Tuning a minibinder against a Sel1 repeat protein

The target is a Sel1 repeat family protein from Morganellaceae: MKNRWIKIIFFSTAIMLSGNTMADILVPDKVYSHDPDFLASSNIKMPNTKDEFYSLIKLADDGNSEANWMVSVIYQQSGNNVEAEKYYQRSIDRQDDYMGPSAVNLGYMYDKNNNIKKAMELFHQAGDAGYYGGYQAVGTEYFLGRDIPLDFEKARFYYKKAAELGCYECQYYIDNWDEVVKLKMKDLKIEK

The starting design is a 63-residue minibinder: MLEEILKELNEEEKKKFYKILKESKDNGELDGFFDRIFKRLIKLFPKKDKTLIFKIMYLIYER

A model of the two together, with the target as the first chain:
Amino acid sequence: MKNRWIKIIFFSTAIMLSGNTMADILVPDKVYSHDPDFLASSNIKMPNTKDEFYSLIKLADDGNSEANWMVSVIYQQSGNNVEAEKYYQRSIDRQDDYMGPSAVNLGYMYDKNNNIKKAMELFHQAGDAGYYGGYQAVGTEYFLGRDIPLDFEKARFYYKKAAELGCYECQYYIDNWDEVVKLKMKDLKIEK
Amino acid sequence: MLEEILKELNEEEKKKFYKILKESKDNGELDGFFDRIFKRLIKLFPKKDKTLIFKIMYLIYER
């Protein structure tokens, strides 16, 4: 077991030293947030080559918050969750302009890794910082009842908080709340 | 749920629906960018029953 880990570490190091290809990095067409206005003024070009990605990393490491956000998303899309978490957490720690969407994305990564408690903490932190995507995420978890107990009153409450911060979908749900709840209740009975 | 959604769409609408889902998946939007997806669906299906939009979002949440 211990020798197997040493072999894996050396193999990973050798690959890193021989260089990465863009085939190992999945760059999305766009870097999005729950609120597109966070991205509307981007002046940073999406990387098309390995060298461009490393230049973006250098910008992020030198304190550029937009570059840090882009690097976070690119690592996540590439399946490098260790690096993605590092860069998301940096945005959160700095409380920069991308803290909200970073906290939400990191929260969903924890949710996928069976840690709903940490996910909910991150969603709340994003909402408390003024990013509606955080409260939308909290409301959705209470509405689904998948990873936490279903609670329509709390779902409505957090959807309303998100709507007050600009969540269009949330406002739409609040305006049609009885219909939305009815659809959920019908779905819970689909086995009949 | 998916079958119910597809029954309400013609072939052109299905192509647009699948295109939005593929783009959203490729860009990582299915991992929490729900308001952005919702706005595109409302624009794509302006004449459809709002219950259809709710079913689509519910499917995306459950993925």

The site on the target is mostly helical. It is rich in tyrosines, including Y108, Y131, Y132, Y168, Y172 and Y173, and mixes nonpolar residues such as F143 and L144 with charged ones such as E169 and D187. All structures and binding changes here are computed rather than measured. Each variant mutates the best binder so far, called the parent.

1. What does E29Y do in a binder loop? The modelled interface improves, and this variant becomes the parent. The starting design has no reliable placement on the target, so the glutamate's contacts are unknown. The new tyrosine rests against target Y108, suggesting that an aromatic contact helps settle the loop.

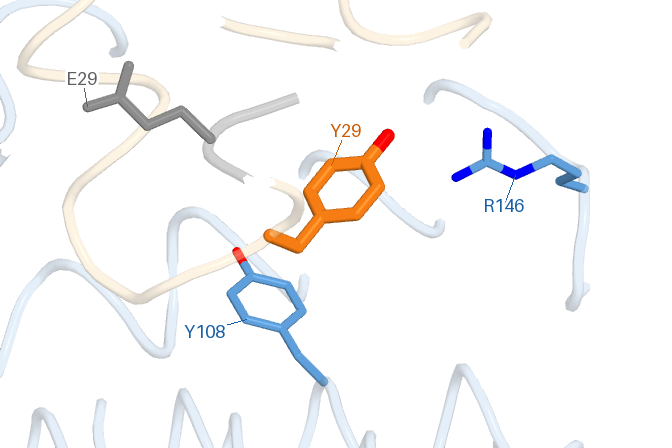
E29Y near target Y108 and R146, with the old binder overlaid on the new pose, the old side chain gray, the new one orange and target residues blue. Each close-up shows one of several predicted models, with close polar atoms joined by dashes; the discussion ignores those that don't recur across predictions.

2. How does Y61K fare in helix 4? It scores above the parent and is kept. The tyrosine lies against target T140, L144 and Y173 and hydrogen-bonds to E169. Lysine gives up Y173 but forms a salt bridge with E169 and a hydrogen bond to target Y159. A flexible chain with a positive tip seems well matched to this partly acidic spot.

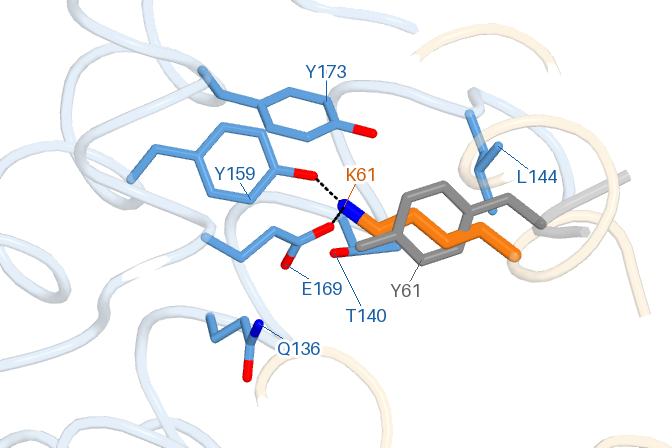
Y61K among target T140, L144, Y159, E169 and Y173.

3. What about E62S, next door? Predicted binding is unchanged, and the parent stays. Serine removes a negative charge near target D187, and its backbone hydrogen-bonds to target R146. Binder D31 meanwhile loses its contacts with target Y131, which may offset any benefit.

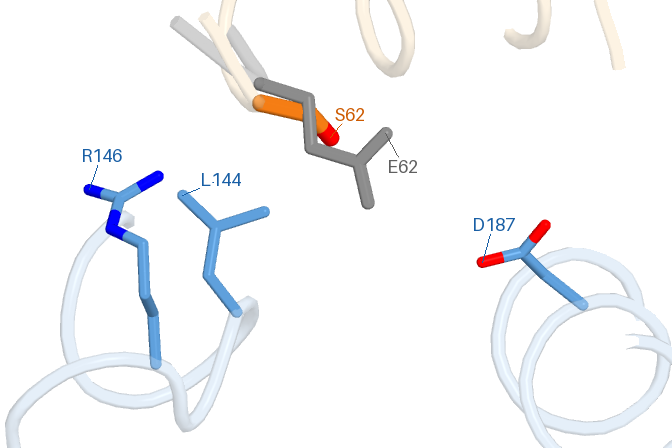
E62S beside target L144, R146 and D187.

4. What happens with K61F? The modelled interface deteriorates sharply, so lysine remains. Phenylalanine adds contact with target F143 and Y173, but cannot make the salt bridge to target E169 or the hydrogen bond to Y159. Both lysine and the original tyrosine offer E169 a polar partner, which appears to matter more than extra nonpolar contact.

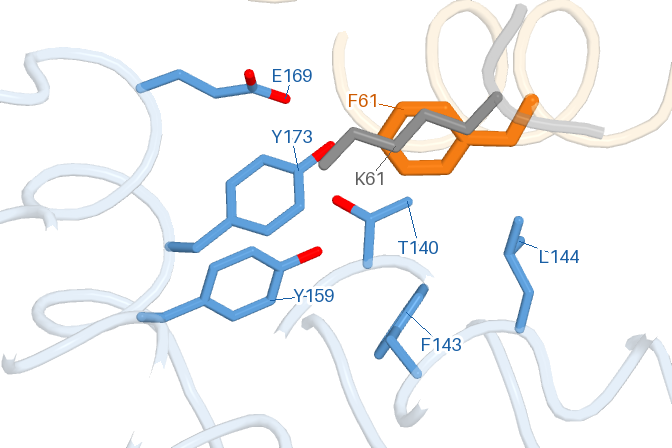
K61F among target T140, F143, L144, Y159, E169 and Y173.

5. Does swapping acids for amides, D35N + E62Q, change anything? The variant scores level with the parent and is set aside. In helix 3, N35 retains the hydrogen bonds to target Y132 and the backbone of E169, though not to the backbone of Y168. Binder Q62 removes the like-charge pairing with target D187 but only grazes the surface.

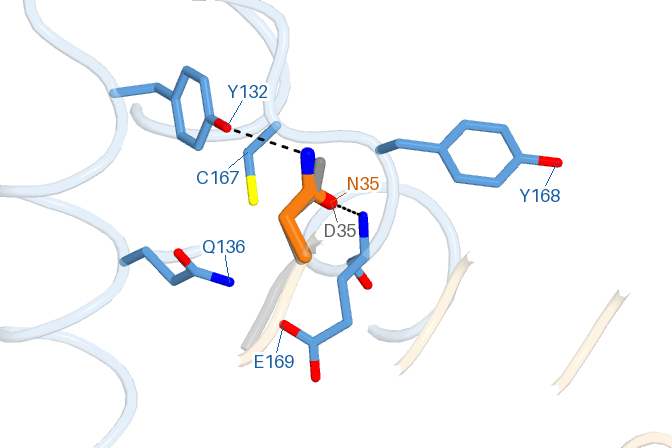
D35N near target Y132, C167, Y168 and E169.

6. How does helix 3 take K39L? Predicted binding is reduced, and the mutation is dropped. Leucine leans on target Y168 as lysine does, so that contact does not explain the result. Elsewhere, binder N27 and R36 lose hydrogen bonds to target H34, which may contribute.

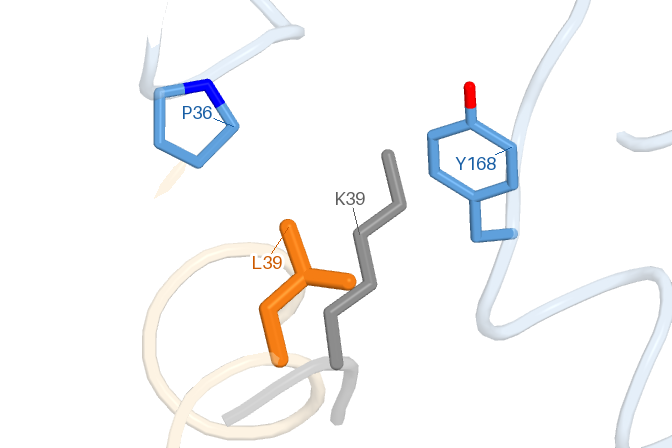
K39L beside target P36 and Y168.

7. What comes of G28K + I53L? The pair is favored by the calculation and joins the parent. In the loop, glycine brushes target K112 and lysine brushes Y108, while position 53 in helix 4 has no lasting target contact either way. Binder D35 gains contact with target C167, and binder I42 with target Y168, as contacts with target H34 are lost. The benefit may be indirect, and neither mutation can be credited alone.

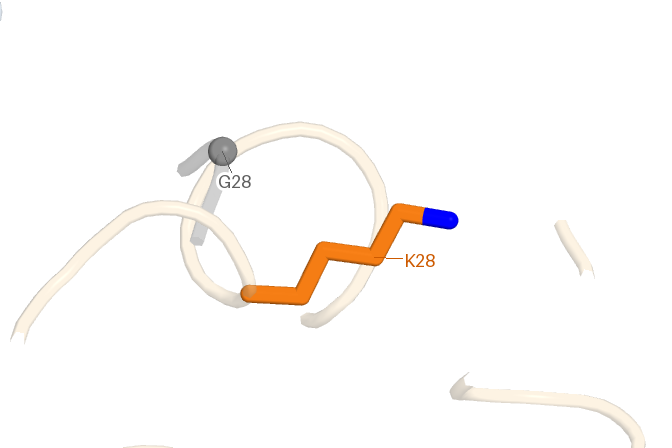
G28K, with the old binder overlaid on the new pose.

8. What is the effect of M57Y in helix 4? It scores far below the parent and is discarded. Methionine sits against target E169, whereas tyrosine also hydrogen-bonds to it and reaches target Y173. However, binder D35 and I42 lose their packing against target Y168. The larger, stiffer ring may make its own contacts at the expense of helix 3.

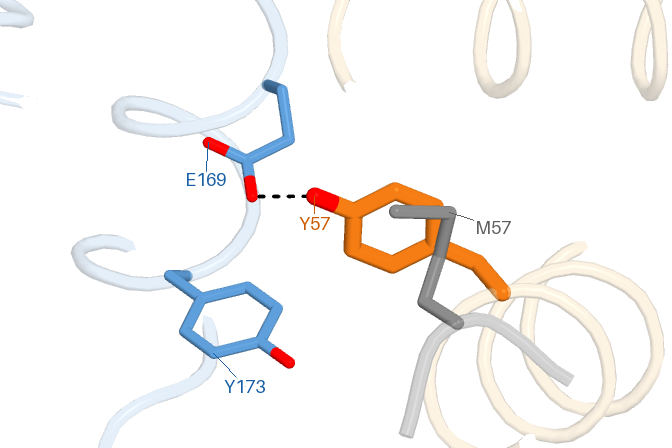
M57Y next to target E169 and Y173.

9. How does F38T + K50W compare? It underperforms in silico, leaving the parent in place. Threonine in helix 3 still meets target Y168, E169 and Y172, with a much smaller side chain. Tryptophan in helix 4 keeps lysine's partners and adds target E179 and V180. The binder shifts, separating its F54 from target Y172 and breaking its T51 hydrogen bond to E179. Either mutation could be responsible.

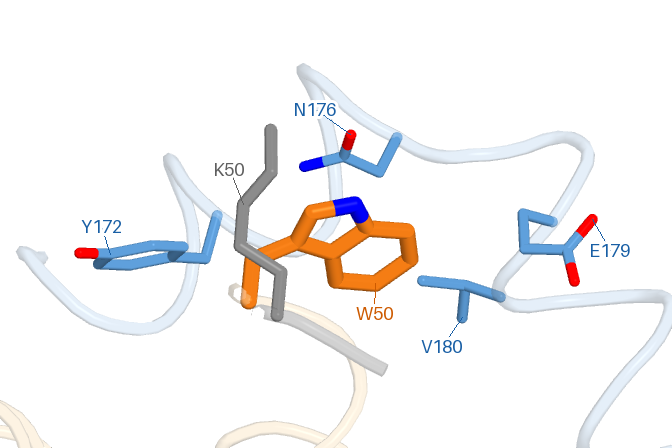
K50W among target Y172, N176, E179 and V180.

10. Where does E23G + K28R lead? The calculation disfavors it, and neither mutation is kept. Position 23 goes from no stable contact to skimming target H34, while position 28 loses its faint touch on target Y108. These contacts explain little, although glycine could plausibly destabilize helix 2, where position 23 sits.

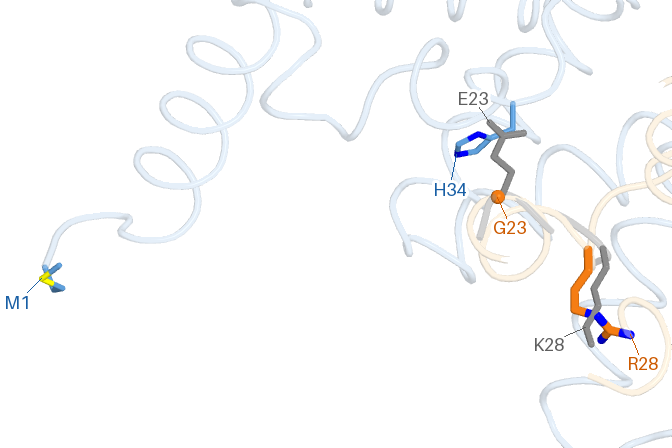
E23G + K28R, shown with target M1 and H34.

11. What does K39I bring? The modelled interface deteriorates, so K39 stays. Isoleucine preserves the contact with target Y168, while binder L30 gains target Q77 and binder E62 loses target L144. With leucine also scoring lower, the inference is that position 39 benefits from charge or reach that branched nonpolar residues lack.

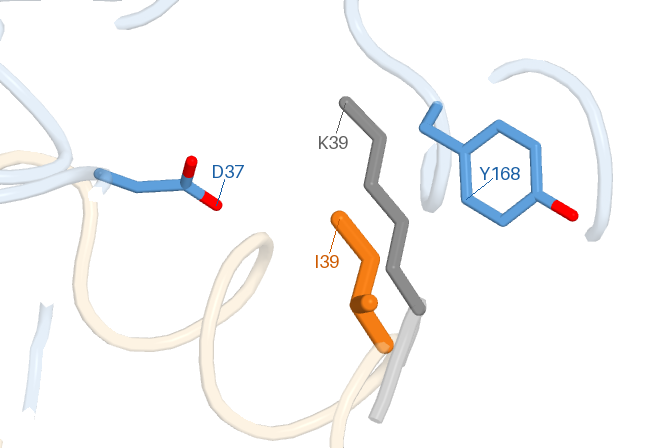
K39I beside target D37 and Y168.

12. How does helix 3 respond to R36Q + F38Y? Predicted binding is greatly reduced, and the parent stands. R36 has no consistent target contact in this parent, and glutamine only grazes target Y32. Binder Y38 loses phenylalanine's contact with target Y172, the pose moves, and binder K50 and F54 no longer rest on target N176. The added hydroxyl may fit poorly, but its effect is not isolated.

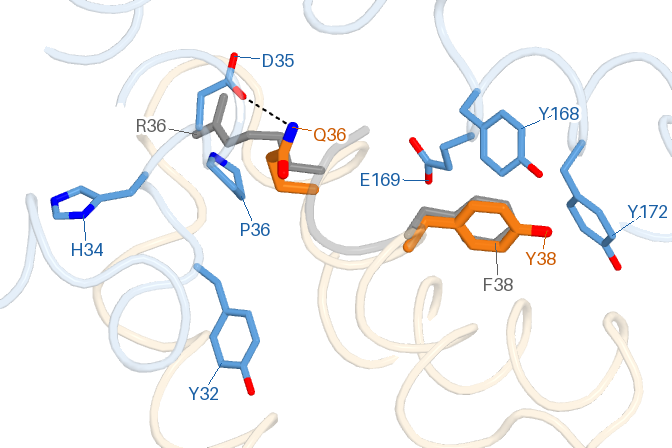
R36Q + F38Y near target Y32, H34, Y168, E169 and Y172.

13. Does the charge reversal K55E matter in helix 4? It scores about the same as the parent and is not adopted. Both side chains lie against target L183, probably through their hydrocarbon stems, which would leave the charge at the tip with little influence.

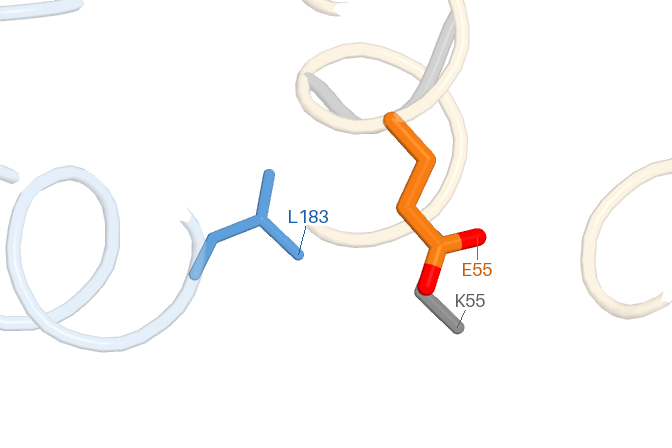
K55E next to target L183.

14. And what of K39R? Predicted binding is essentially unchanged, so the parent keeps lysine. Arginine makes the same contact with target Y168. All the residues tried here touch that ring, but only arginine matches lysine, supporting a preference for a long, positive side chain.

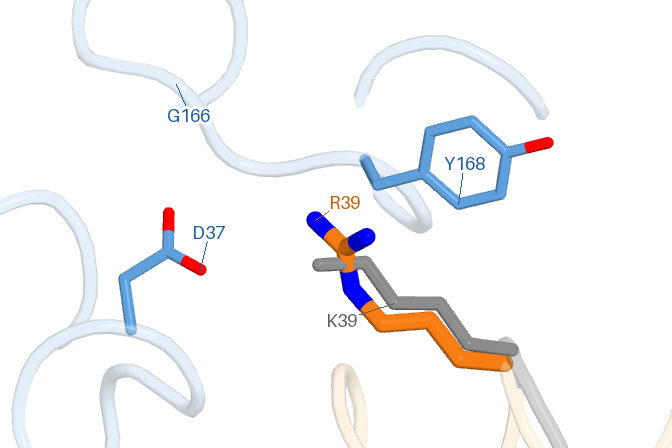
K39R beside target D37, G166 and Y168.

15. What follows from D35H? It is strongly disfavored by the calculation and dropped. Aspartate hydrogen-bonds to target Y132 and the backbone of target Y168 and E169. Histidine still touches the tyrosines but makes none of those bonds. Its ring probably cannot place an acceptor where the compact aspartate or asparagine can.

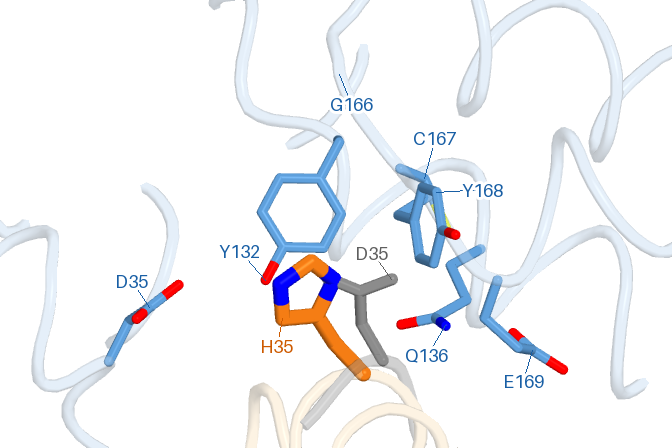
D35H among target Y132, C167, Y168 and E169.

16. How does F34Y + D35N do in helix 3? It outperforms the parent in silico and replaces it. N35 preserves aspartate's hydrogen bonds, while position 34 only skims target Y108, Q136, T140 and E169 with either ring. Binder N27, L30 and F33 gain contact with target H34. D35N is neutral when paired with E62Q on an earlier parent, but neither mutation is tested alone, so the credit belongs to the pair.

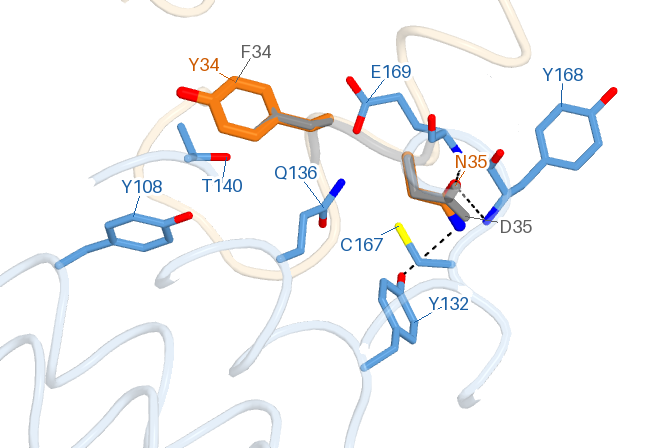
F34Y + D35N near target Y108, Y132, Q136, T140, Y168 and E169.

17. What does D31G do in the loop? It scores below the parent, and D31 is retained. Aspartate nestles against target P101, V104 and Y131 and hydrogen-bonds to Y131. Glycine keeps only the backbone hydrogen bond to target N105. The backbone of binder G32 picks up Y131, apparently too little to replace the missing side chain.

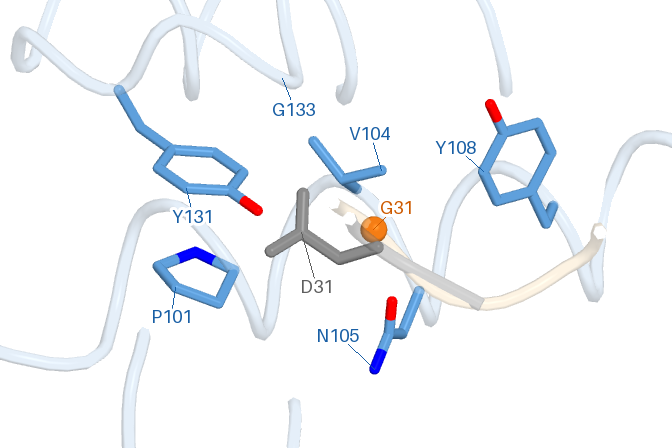
D31G among target P101, V104, N105 and Y131.

The best design overall carries G28K + E29Y + F34Y + D35N + I53L + Y61K, scores far above the start and has a confidently predicted interface: MLEEILKELNEEEKKKFYKILKESKDNKYLDGFYNRIFKRLIKLFPKKDKTLLFKIMYLIKER

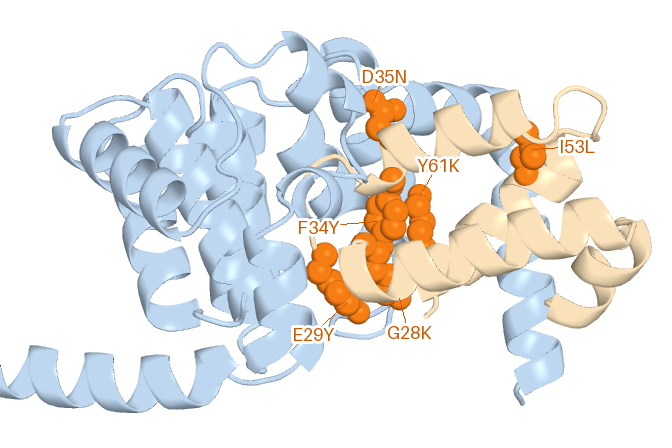
The final complex, with the target pale blue, the binder pale orange and side chains that differ from the start as orange spheres.

So what does this target want from a binder? In the binder's loop, the predictions favor tyrosine at 29 against target Y108, and aspartate at 31 reaching target Y131. In helix 3, they favor a compact hydrogen-bond acceptor at 35, aspartate or asparagine, and a long positive residue at 39 against target Y168. In helix 4, they favor lysine at 61, paired with target E169 and Y159.

The modelled interface also rests on nonpolar binder residues F38, I42, F54 and M57, which cover the target from Y168 to V180, and on binder Y58, which meets target F143, K184 and D187. Positions 55 and 62 look tolerant of the changes tried. The calculation argues against histidine at 35, tyrosine at 57 and phenylalanine at 61 most strongly, and also against glycine at 31 and branched nonpolar residues at 39. Both variants that replace F38 score lower, though each carries another mutation. Throughout, an added contact is worth judging against what the rest of the interface gives up for it.